# Reading a minibinder's interface with bifunctional epoxide hydrolase 2

The binder covers a surface of bifunctional epoxide hydrolase 2 from Fagales made of largely hydrophobic β-strands, with neighbouring helices and loops. The target sequence may represent only part of the protein.

Target: MEKIQHSHVEVRGLKLHVAQIGSGDKVVVFLHGFPEIWYTWRHQLIAVANAGYRAIAFDFRGYGLSDQPPEPEKANFNDLVDDVVGLLDSLGINKVVLATKISSPLDLHTA

Starting minibinder, 79 residues: GYQYDQISIFDKDGNLRAAATFRYEEGAEPDEPAEEVYNEEAPDLSPEEQKKFDKVVELMKKGRFSDETLLKIVEIVYN

In silico complex, binder last:
Amino acid sequence: MEKIQHSHVEVRGLKLHVAQIGSGDKVVVFLHGFPEIWYTWRHQLIAVANAGYRAIAFDFRGYGLSDQPPEPEKANFNDLVDDVVGLLDSLGINKVVLATKISSPLDLHTA
Amino acid sequence: GYQYDQISIFDKDGNLRAAATFRYEEGAEPDEPAEEVYNEEAPDLSPEEQKKFDKVVELMKKGRFSDETLLKIVEIVYN
């Protein structure tokens, strides 16, 4: 049984915790809701990987095992969107399906 | 409060092809349909891409992101 692998990736000056399983060029990225962390997607990560895709979840800035931003009171949703873009760029991912469960929708169109 | 389920699909160049957002009230029954609150499609979406995205939207209307539903969505997009 393949196990979920953990690492840290530097994005926009912060080290973000990344959980991934599976491989290949067909990628699915899961975005956690707040105040959740990557762990909320643990079952979906395994299911998607077992079906032959690369599955990725991460902890947003200030959550889980990711760095805290230096001024958390000034953070906004644009920082979250920019972090998603930055993470995908750092991992070399362009073709992707993003799946999200949140209490407020993210606007990823400006990226 | 509300929960939002989003799917966003990007091509090999990193361009958004299509996205949809559905919302439901926390505590709603599992069989209650979600409400579509956002839909975006690239202006040059092909007929094949449109057929796939229509199927994705129909799946999102019917429920929440279970393992089975997410796999069906992913398989539609990539196959």

The binder's first strand pairs with the target strand running from Val96 to Ile102, while its second helix lies across target Val28, Phe30, Gln44 and Tyr53. All structures and outcomes are computed: statements about affinity reflect modelled interface quality, untested by experiment. Each mutant is built from, and compared with, the best design so far, called the incumbent. Substitutions are always in the binder.

## 1. V74P and E75I

V74P with E75I is expected to reduce affinity sharply. In the incumbent's second helix, Val74 rests against target Val28 and Tyr53, and Glu75 also meets Tyr53. The mutant cannot be placed reliably. Proline lacks the backbone NH a helix needs and may distort this one, though its effect is not isolated.

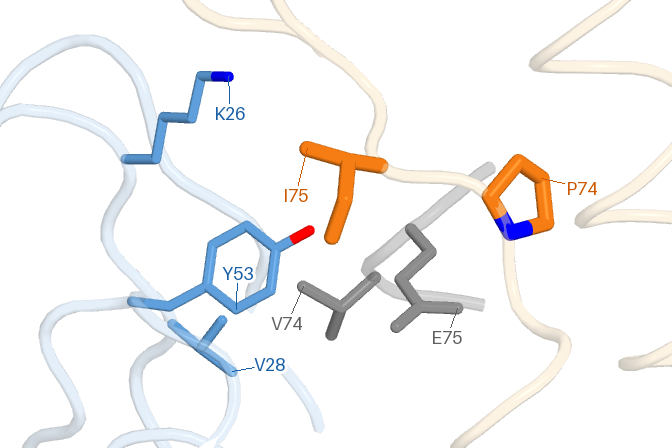
V74P and E75I overlaid on the incumbent's pose, with old side chains gray, new ones orange, and target Lys26, Val28 and Tyr53 blue. Only one of the repeated predictions is pictured each time, with dashes for its possible hydrogen bonds; the text counts only contacts that most of the models share.

## 2. E40D and Y78D

Combining E40D and Y78D is expected to reduce affinity greatly. Asp40 preserves the hydrogen bond to target His109. Asp78 forms a salt bridge with target Lys26 but gives up tyrosine's contacts with target Val27, Lys95 and Val97. A charge pair probably cannot replace the ring's broad packing.

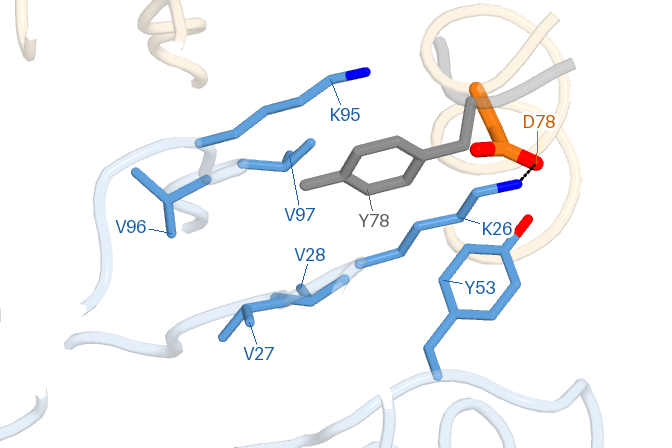
Y78D among target Lys26, Val27, Tyr53, Lys95 and Val97.

## 3. Y2N and I9K

A large reduction in affinity is expected from Y2N with I9K. Both first-strand positions only graze the target, before and after, so their contacts explain little. Lysine's charge may be unwelcome beside target Val96 and Val97.

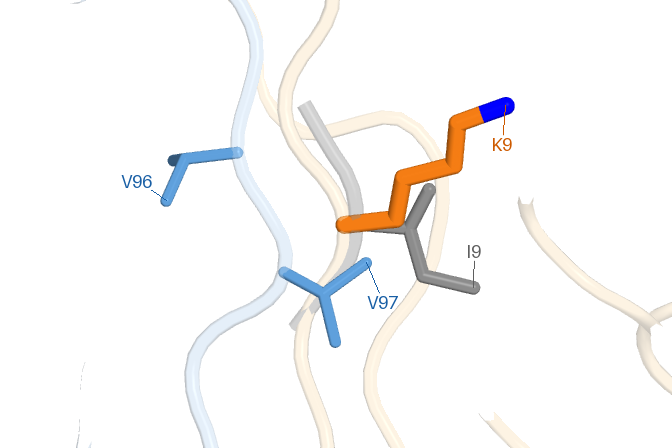
I9K beside target Val96 and Val97.

## 4. L16M and F65A

L16M and F65A together are expected to reduce affinity severely. Leu16 originally leans on target His109, while Phe65 skims target Trp41, Gln44 and Thr100. No dependable arrangement emerges for the mutant. Removing the ring could undermine the binder's own packing, but either substitution may be responsible.

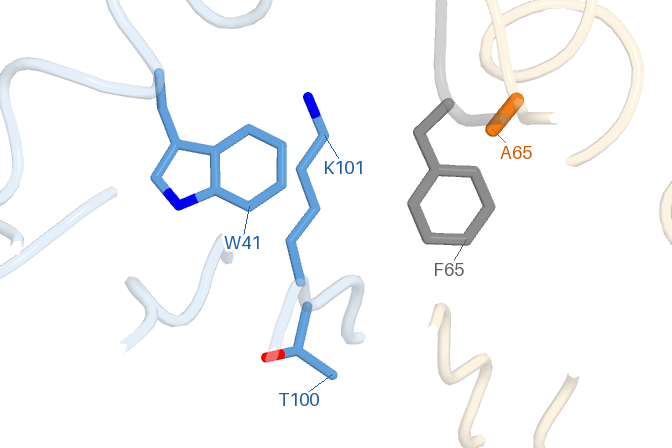
F65A near target Trp41, Thr100 and Lys101.

## 5. F10W and E40Q

The F10W, E40Q pair is expected to reduce affinity. Trp10 keeps phenylalanine's contacts with target Val96 and Leu98 and also reaches Val85. Gln40 stays against target His109 but loses its hydrogen bond, and binder Asp11 loses its backbone pairing with target Lys95. The added hydrophobic contact apparently fails to compensate.

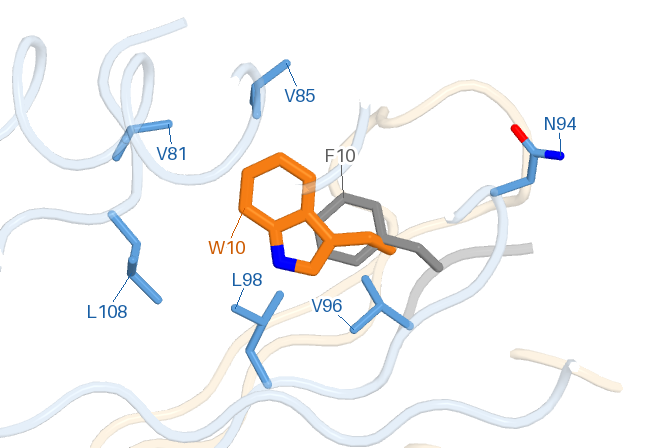
F10W among target Val85, Val96, Leu98 and Leu108.

## 6. Y4I and L70Q

Y4I with L70Q is expected to reduce affinity by a wide margin. Tyr4 normally lies along target Ile102 to Pro105, and Leu70 against target Phe30 and Gln44. Strand and helix change together, and without a trustworthy model of the complex the cause stays unresolved.

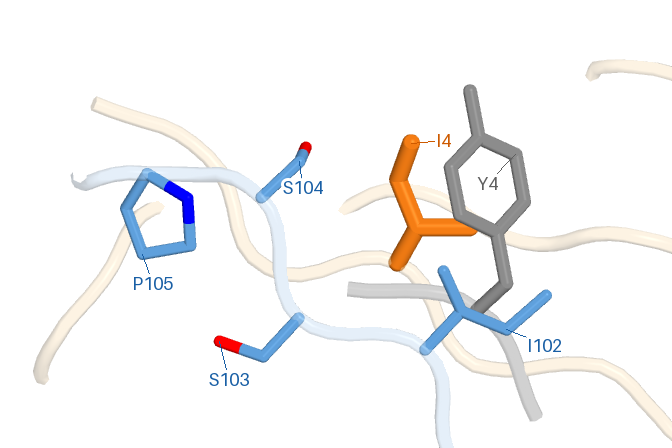
Y4I alongside target Ile102, Ser103, Ser104 and Pro105.

## 7. I7F and Y38R

Strongly reduced affinity is expected for I7F with Y38R. Ile7 touches target Val97 and Ala99, whereas Phe7 retains only Val97; position 38 remains peripheral. Binder Phe10 and Asp11 lose their backbone bonds to target Val96 and Lys95, suggesting that the bulky ring pries the paired strands apart.

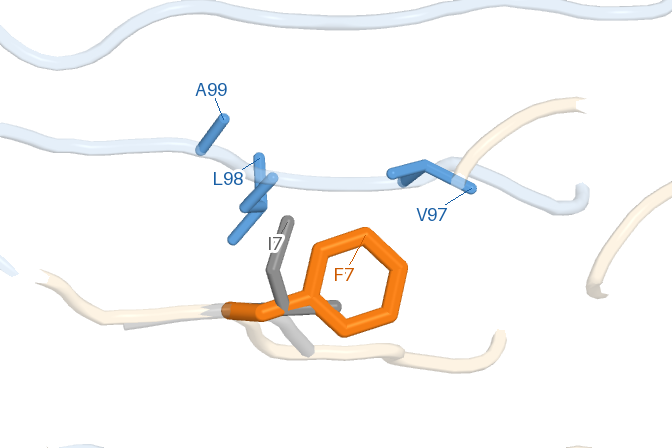
I7F next to target Val97, Leu98 and Ala99.

## 8. F10Y and L70I

F10Y with L70I is expected to enhance affinity, and both carry forward. Tyr10 keeps the ring against target Val96 and Leu98, and its hydroxyl adds a hydrogen bond to the backbone of target Leu108. Ile70 retains target Phe30 but not Gln44, which now bonds to the backbone of binder Phe65. Either substitution could supply the gain.

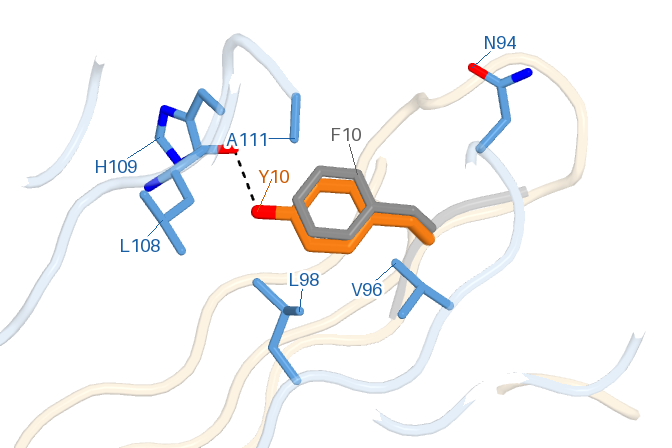
F10Y with target Val96, Leu98 and Leu108.

## 9. K12E and Y78F

Introducing K12E and Y78F is expected to reduce affinity greatly. Glu12 settles against target Lys95 and Val96, where lysine made little contact. Phe78, lacking a hydroxyl, loses the bond to target Val27's backbone, and its own backbone bond to target Lys26 also goes. Binder Asp11 unpairs from target Lys95. These losses may matter, but neither substitution is tested alone.

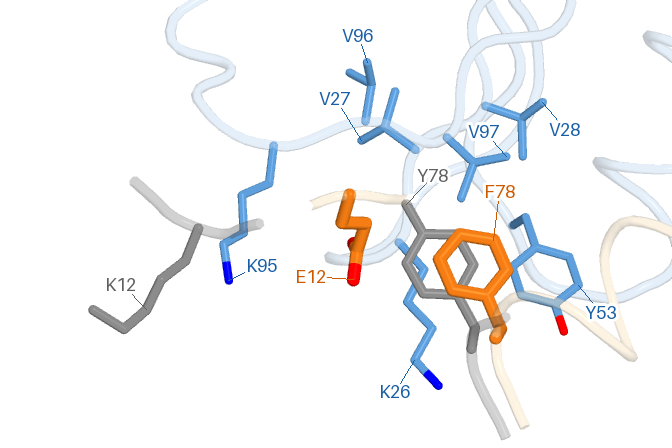
K12E and Y78F with target Lys26, Val27, Tyr53 and Lys95.

## 10. D11W and E75F

D11W plus E75F is expected to reduce affinity steeply. In the incumbent, Asp11 pairs with target Lys95 through the backbone, and Glu75 hydrogen-bonds to target Tyr53. Large aromatics may fit these polar positions poorly, although the mutant's placement is too uncertain to tell.

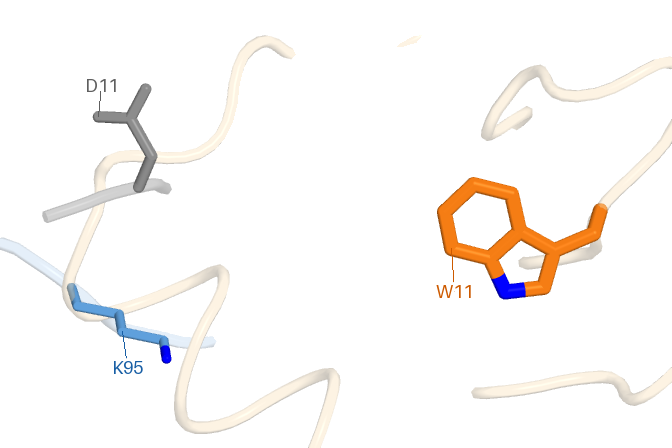
D11W overlaid on the incumbent's pose, beside target Lys95.

## 11. Q3M and D13F

A large drop in affinity is expected with Q3M and D13F. Met3, like glutamine, only brushes target Ile102, and Phe13 loses aspartate's faint contact with target Asn94. Farther away, binder Glu75 and Tyr78 loosen from target Tyr53 and Lys26, respectively. The local contacts do not explain so large an effect.

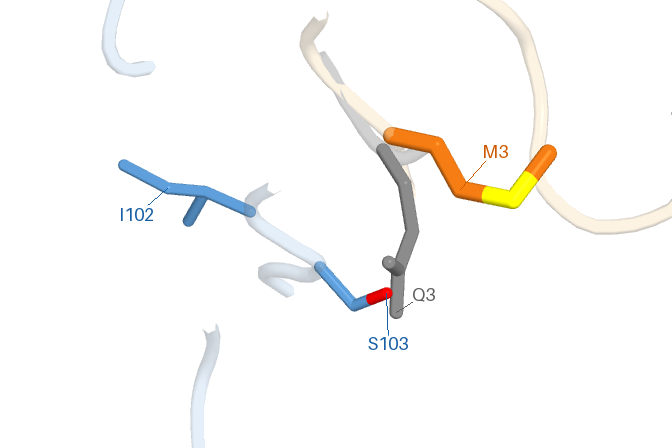
Q3M near target Ile102 and Ser103.

## 12. Y4W and Y78F

Y4W with Y78F is expected to reduce affinity sharply. Trp4 reproduces tyrosine's contacts from target Ile102 to Pro105. Phe78 keeps its packing but loses the hydrogen bonds to target Lys26 and Val27, while binder Phe65 loses its bond to target Gln44. These polar losses may contribute, as may tryptophan's bulk.

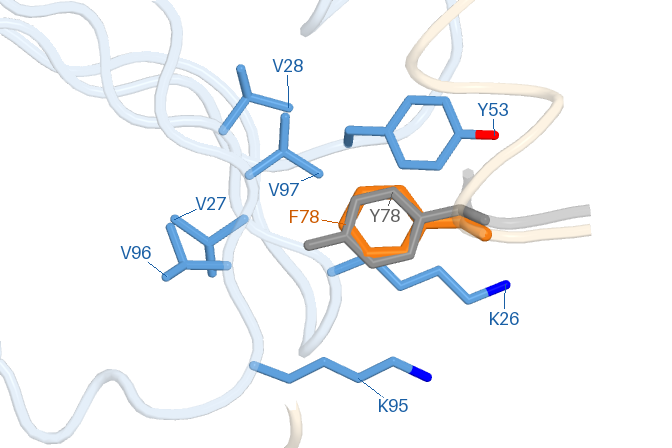
Y78F among target Lys26, Val27, Tyr53 and Val97.

## 13. G14R and Y78F

Together, G14R and Y78F are expected to enhance affinity, and this mutant becomes the incumbent. Gly14 scarcely reached the target. Arg14 lies against target Leu88 and Asn94, forms a salt bridge with Asp89, and hydrogen-bonds to Asn94 and the Ile93 backbone. Arginine suits such a site because it combines a long hydrocarbon stem with a charged, hydrogen-donating tip.

Phe78 keeps its packing and its backbone bond to target Lys26, losing the bond to Val27. Since Y78F also appears in mutants 9 and 12, arginine is the likelier source of the gain.

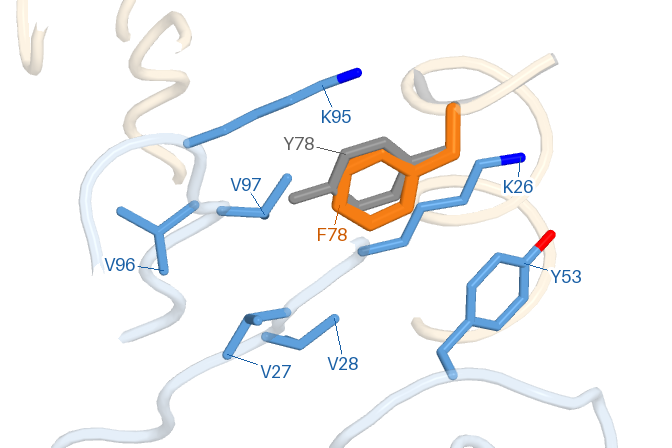
Y78F surrounded by target Lys26, Val27, Tyr53, Lys95 and Val97.

## 14. R14I and E75V

R14I with E75V is expected to reduce affinity greatly. Ile14 still meets target Leu88 but cannot reproduce arginine's salt bridge or hydrogen bonds. Val75 loses glutamate's hydrogen bond to target Tyr53 and most of its contact. Both polar losses plausibly count.

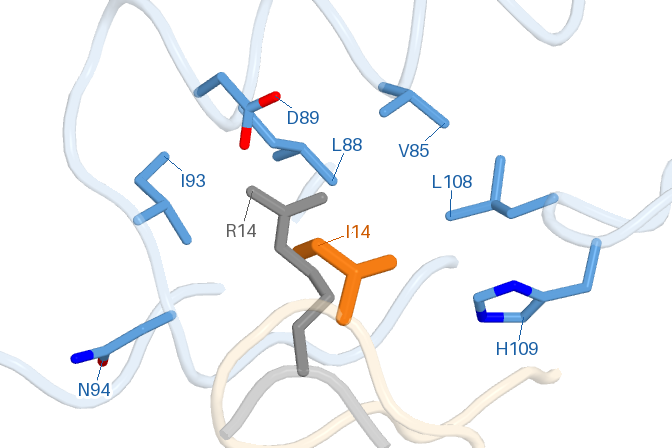
R14I facing target Leu88, Asp89, Ile93 and Asn94.

## 15. R14N and E75L

Much lower affinity is expected from R14N with E75L. Asn14 merely skirts target Ile93 to Lys95 and misses Asp89, while Leu75 touches target Tyr53 without a hydrogen bond. Polarity without length or charge seems insufficient at position 14, though Leu75 may share the cost.

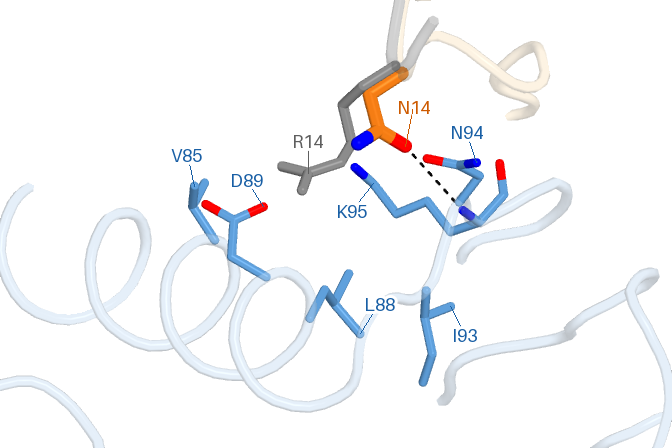
R14N near target Asp89, Ile93, Asn94 and Lys95.

## 16. Y10F and K12E

Y10F with K12E is expected to enhance affinity, so both are kept. Phe10 gives up the bond to target Leu108 but stays against Val96 and Leu98. Glu12 retains the backbone bond to target Asn94 and adds packing against Lys95, while binder Arg14 loses its hydrogen bond to Asn94.

Replacing a positive charge with a negative one beside that lysine may help, although no salt bridge appears. K12E also occurs in mutant 9, a reminder that a paired result is no verdict on either member.

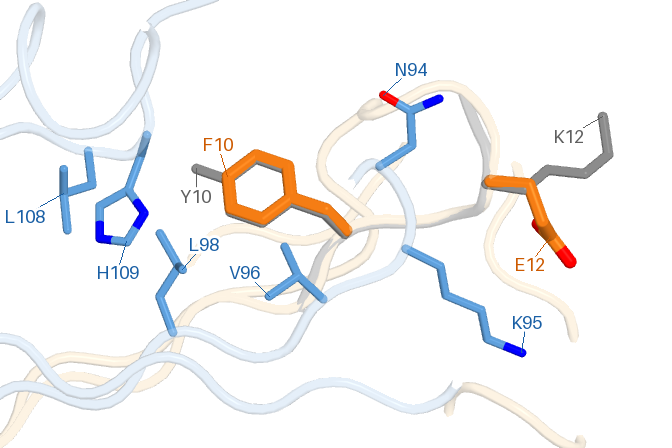
Y10F and K12E with target Asn94, Lys95, Val96 and Leu98.

## 17. Y38S and I70S

Y38S and I70S are expected to leave affinity about unchanged, and the incumbent stays. Ser38 loses tyrosine's contact with target His109, whereas Ser70 still meets target Phe30 and Gln44, as isoleucine does in the current incumbent. Neither position appears to demand bulk here.

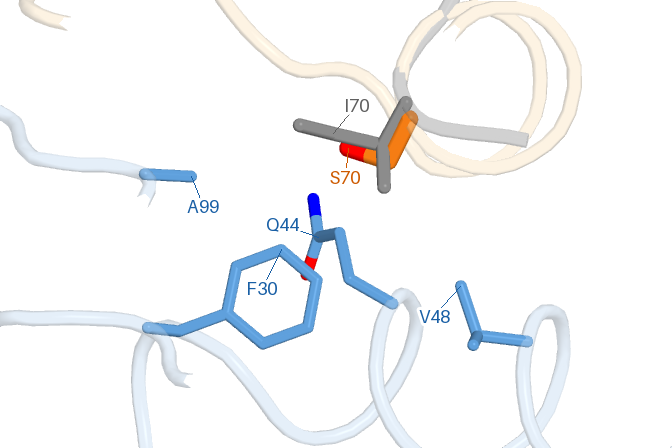
I70S beside target Phe30 and Gln44.

## 18. R14Q and L16V

Pairing R14Q with L16V is expected to reduce affinity strongly. Gln14 hydrogen-bonds to target Asp89 and the Ile93 backbone, but lacks arginine's salt bridge and its packing against Leu88 and Asn94. The shorter Val16 withdraws from target His109. Binder Asp11 and Glu12 also lose backbone bonds, suggesting that the whole loop sits less securely.

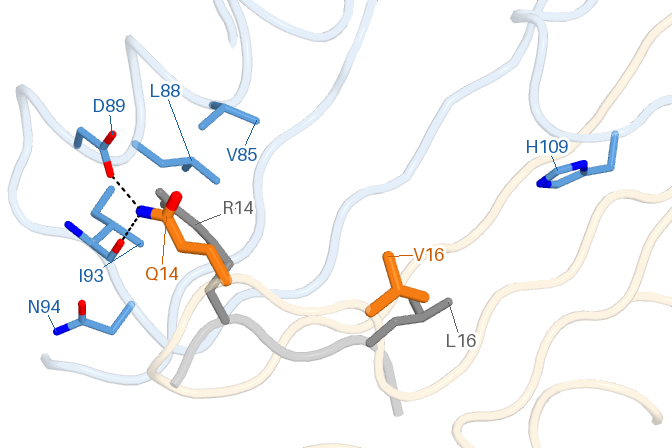
R14Q and L16V with target Leu88, Asp89, Ile93 and His109.

## 19. R14G and F78Y

The reversions R14G and F78Y are expected to reduce affinity. Tyr78 regains its bond to target Val27's backbone, but Gly14 abandons target Leu88, Asp89 and Ile93. As in mutant 13, the arginine seems worth more than the hydroxyl.

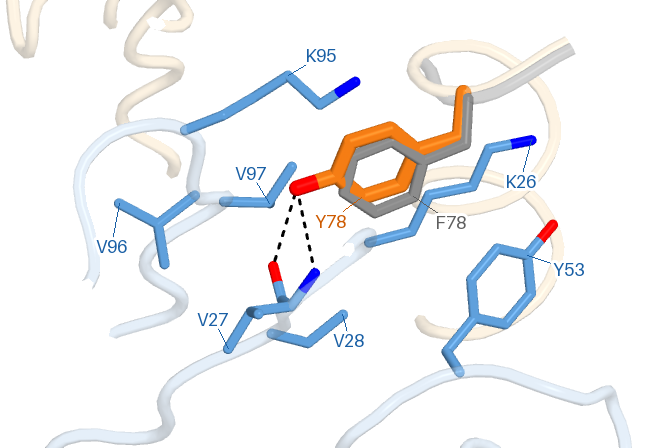
F78Y among target Lys26, Val27, Tyr53 and Val97.

## The final design and what the target wants

Mutant 16 is the best overall. It carries K12E, G14R, L70I and Y78F, with position 10 back at phenylalanine, and its predicted affinity is far above the starting design's.

Final sequence: GYQYDQISIFDEDRNLRAAATFRYEEGAEPDEPAEEVYNEEAPDLSPEEQKKFDKVVELMKKGRFSDETILKIVEIVFN

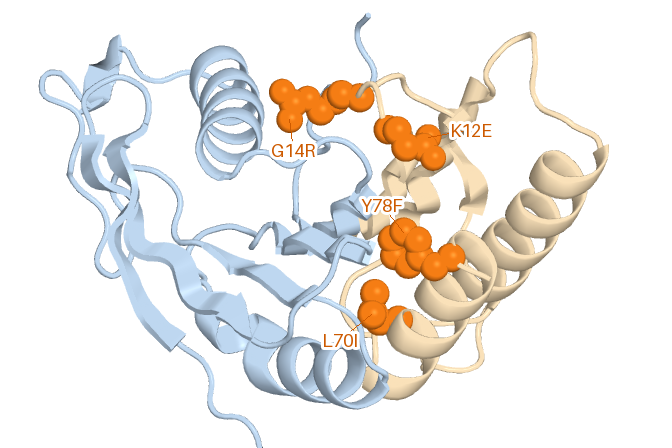
The final complex, with the target pale blue, the binder pale orange, and side chains that differ from the start as orange spheres.

The predictions favor a binder strand paired with target Val96 to Ile102 through the backbones of Tyr4, Gln6, Ser8 and Phe10. Its preferred side chains are tyrosine at 4, a compact hydrophobe at 7, and phenylalanine or tyrosine at 10. In the following loop, they favor Asp11 and Glu12 beside target Lys95, Leu16 against target His109, and especially a long, positive Arg14 reaching target Asp89.

On the binder's helix, the models favor small, hydrophobic Val74 and polar Glu75 against target Tyr53, and an aromatic ring at 78 between target Lys26, Tyr53 and Val97. Phenylalanine there fares well only in designs that also carry Arg14. Position 70 appears more permissive.

The predictions argue against proline in that helix, aspartate at 78, a shorter residue at 14, added aromatic bulk at 7, 11 or 13, and hydrophobic replacements for Glu75. Because every mutant changes two positions, each of these preferences remains an inference.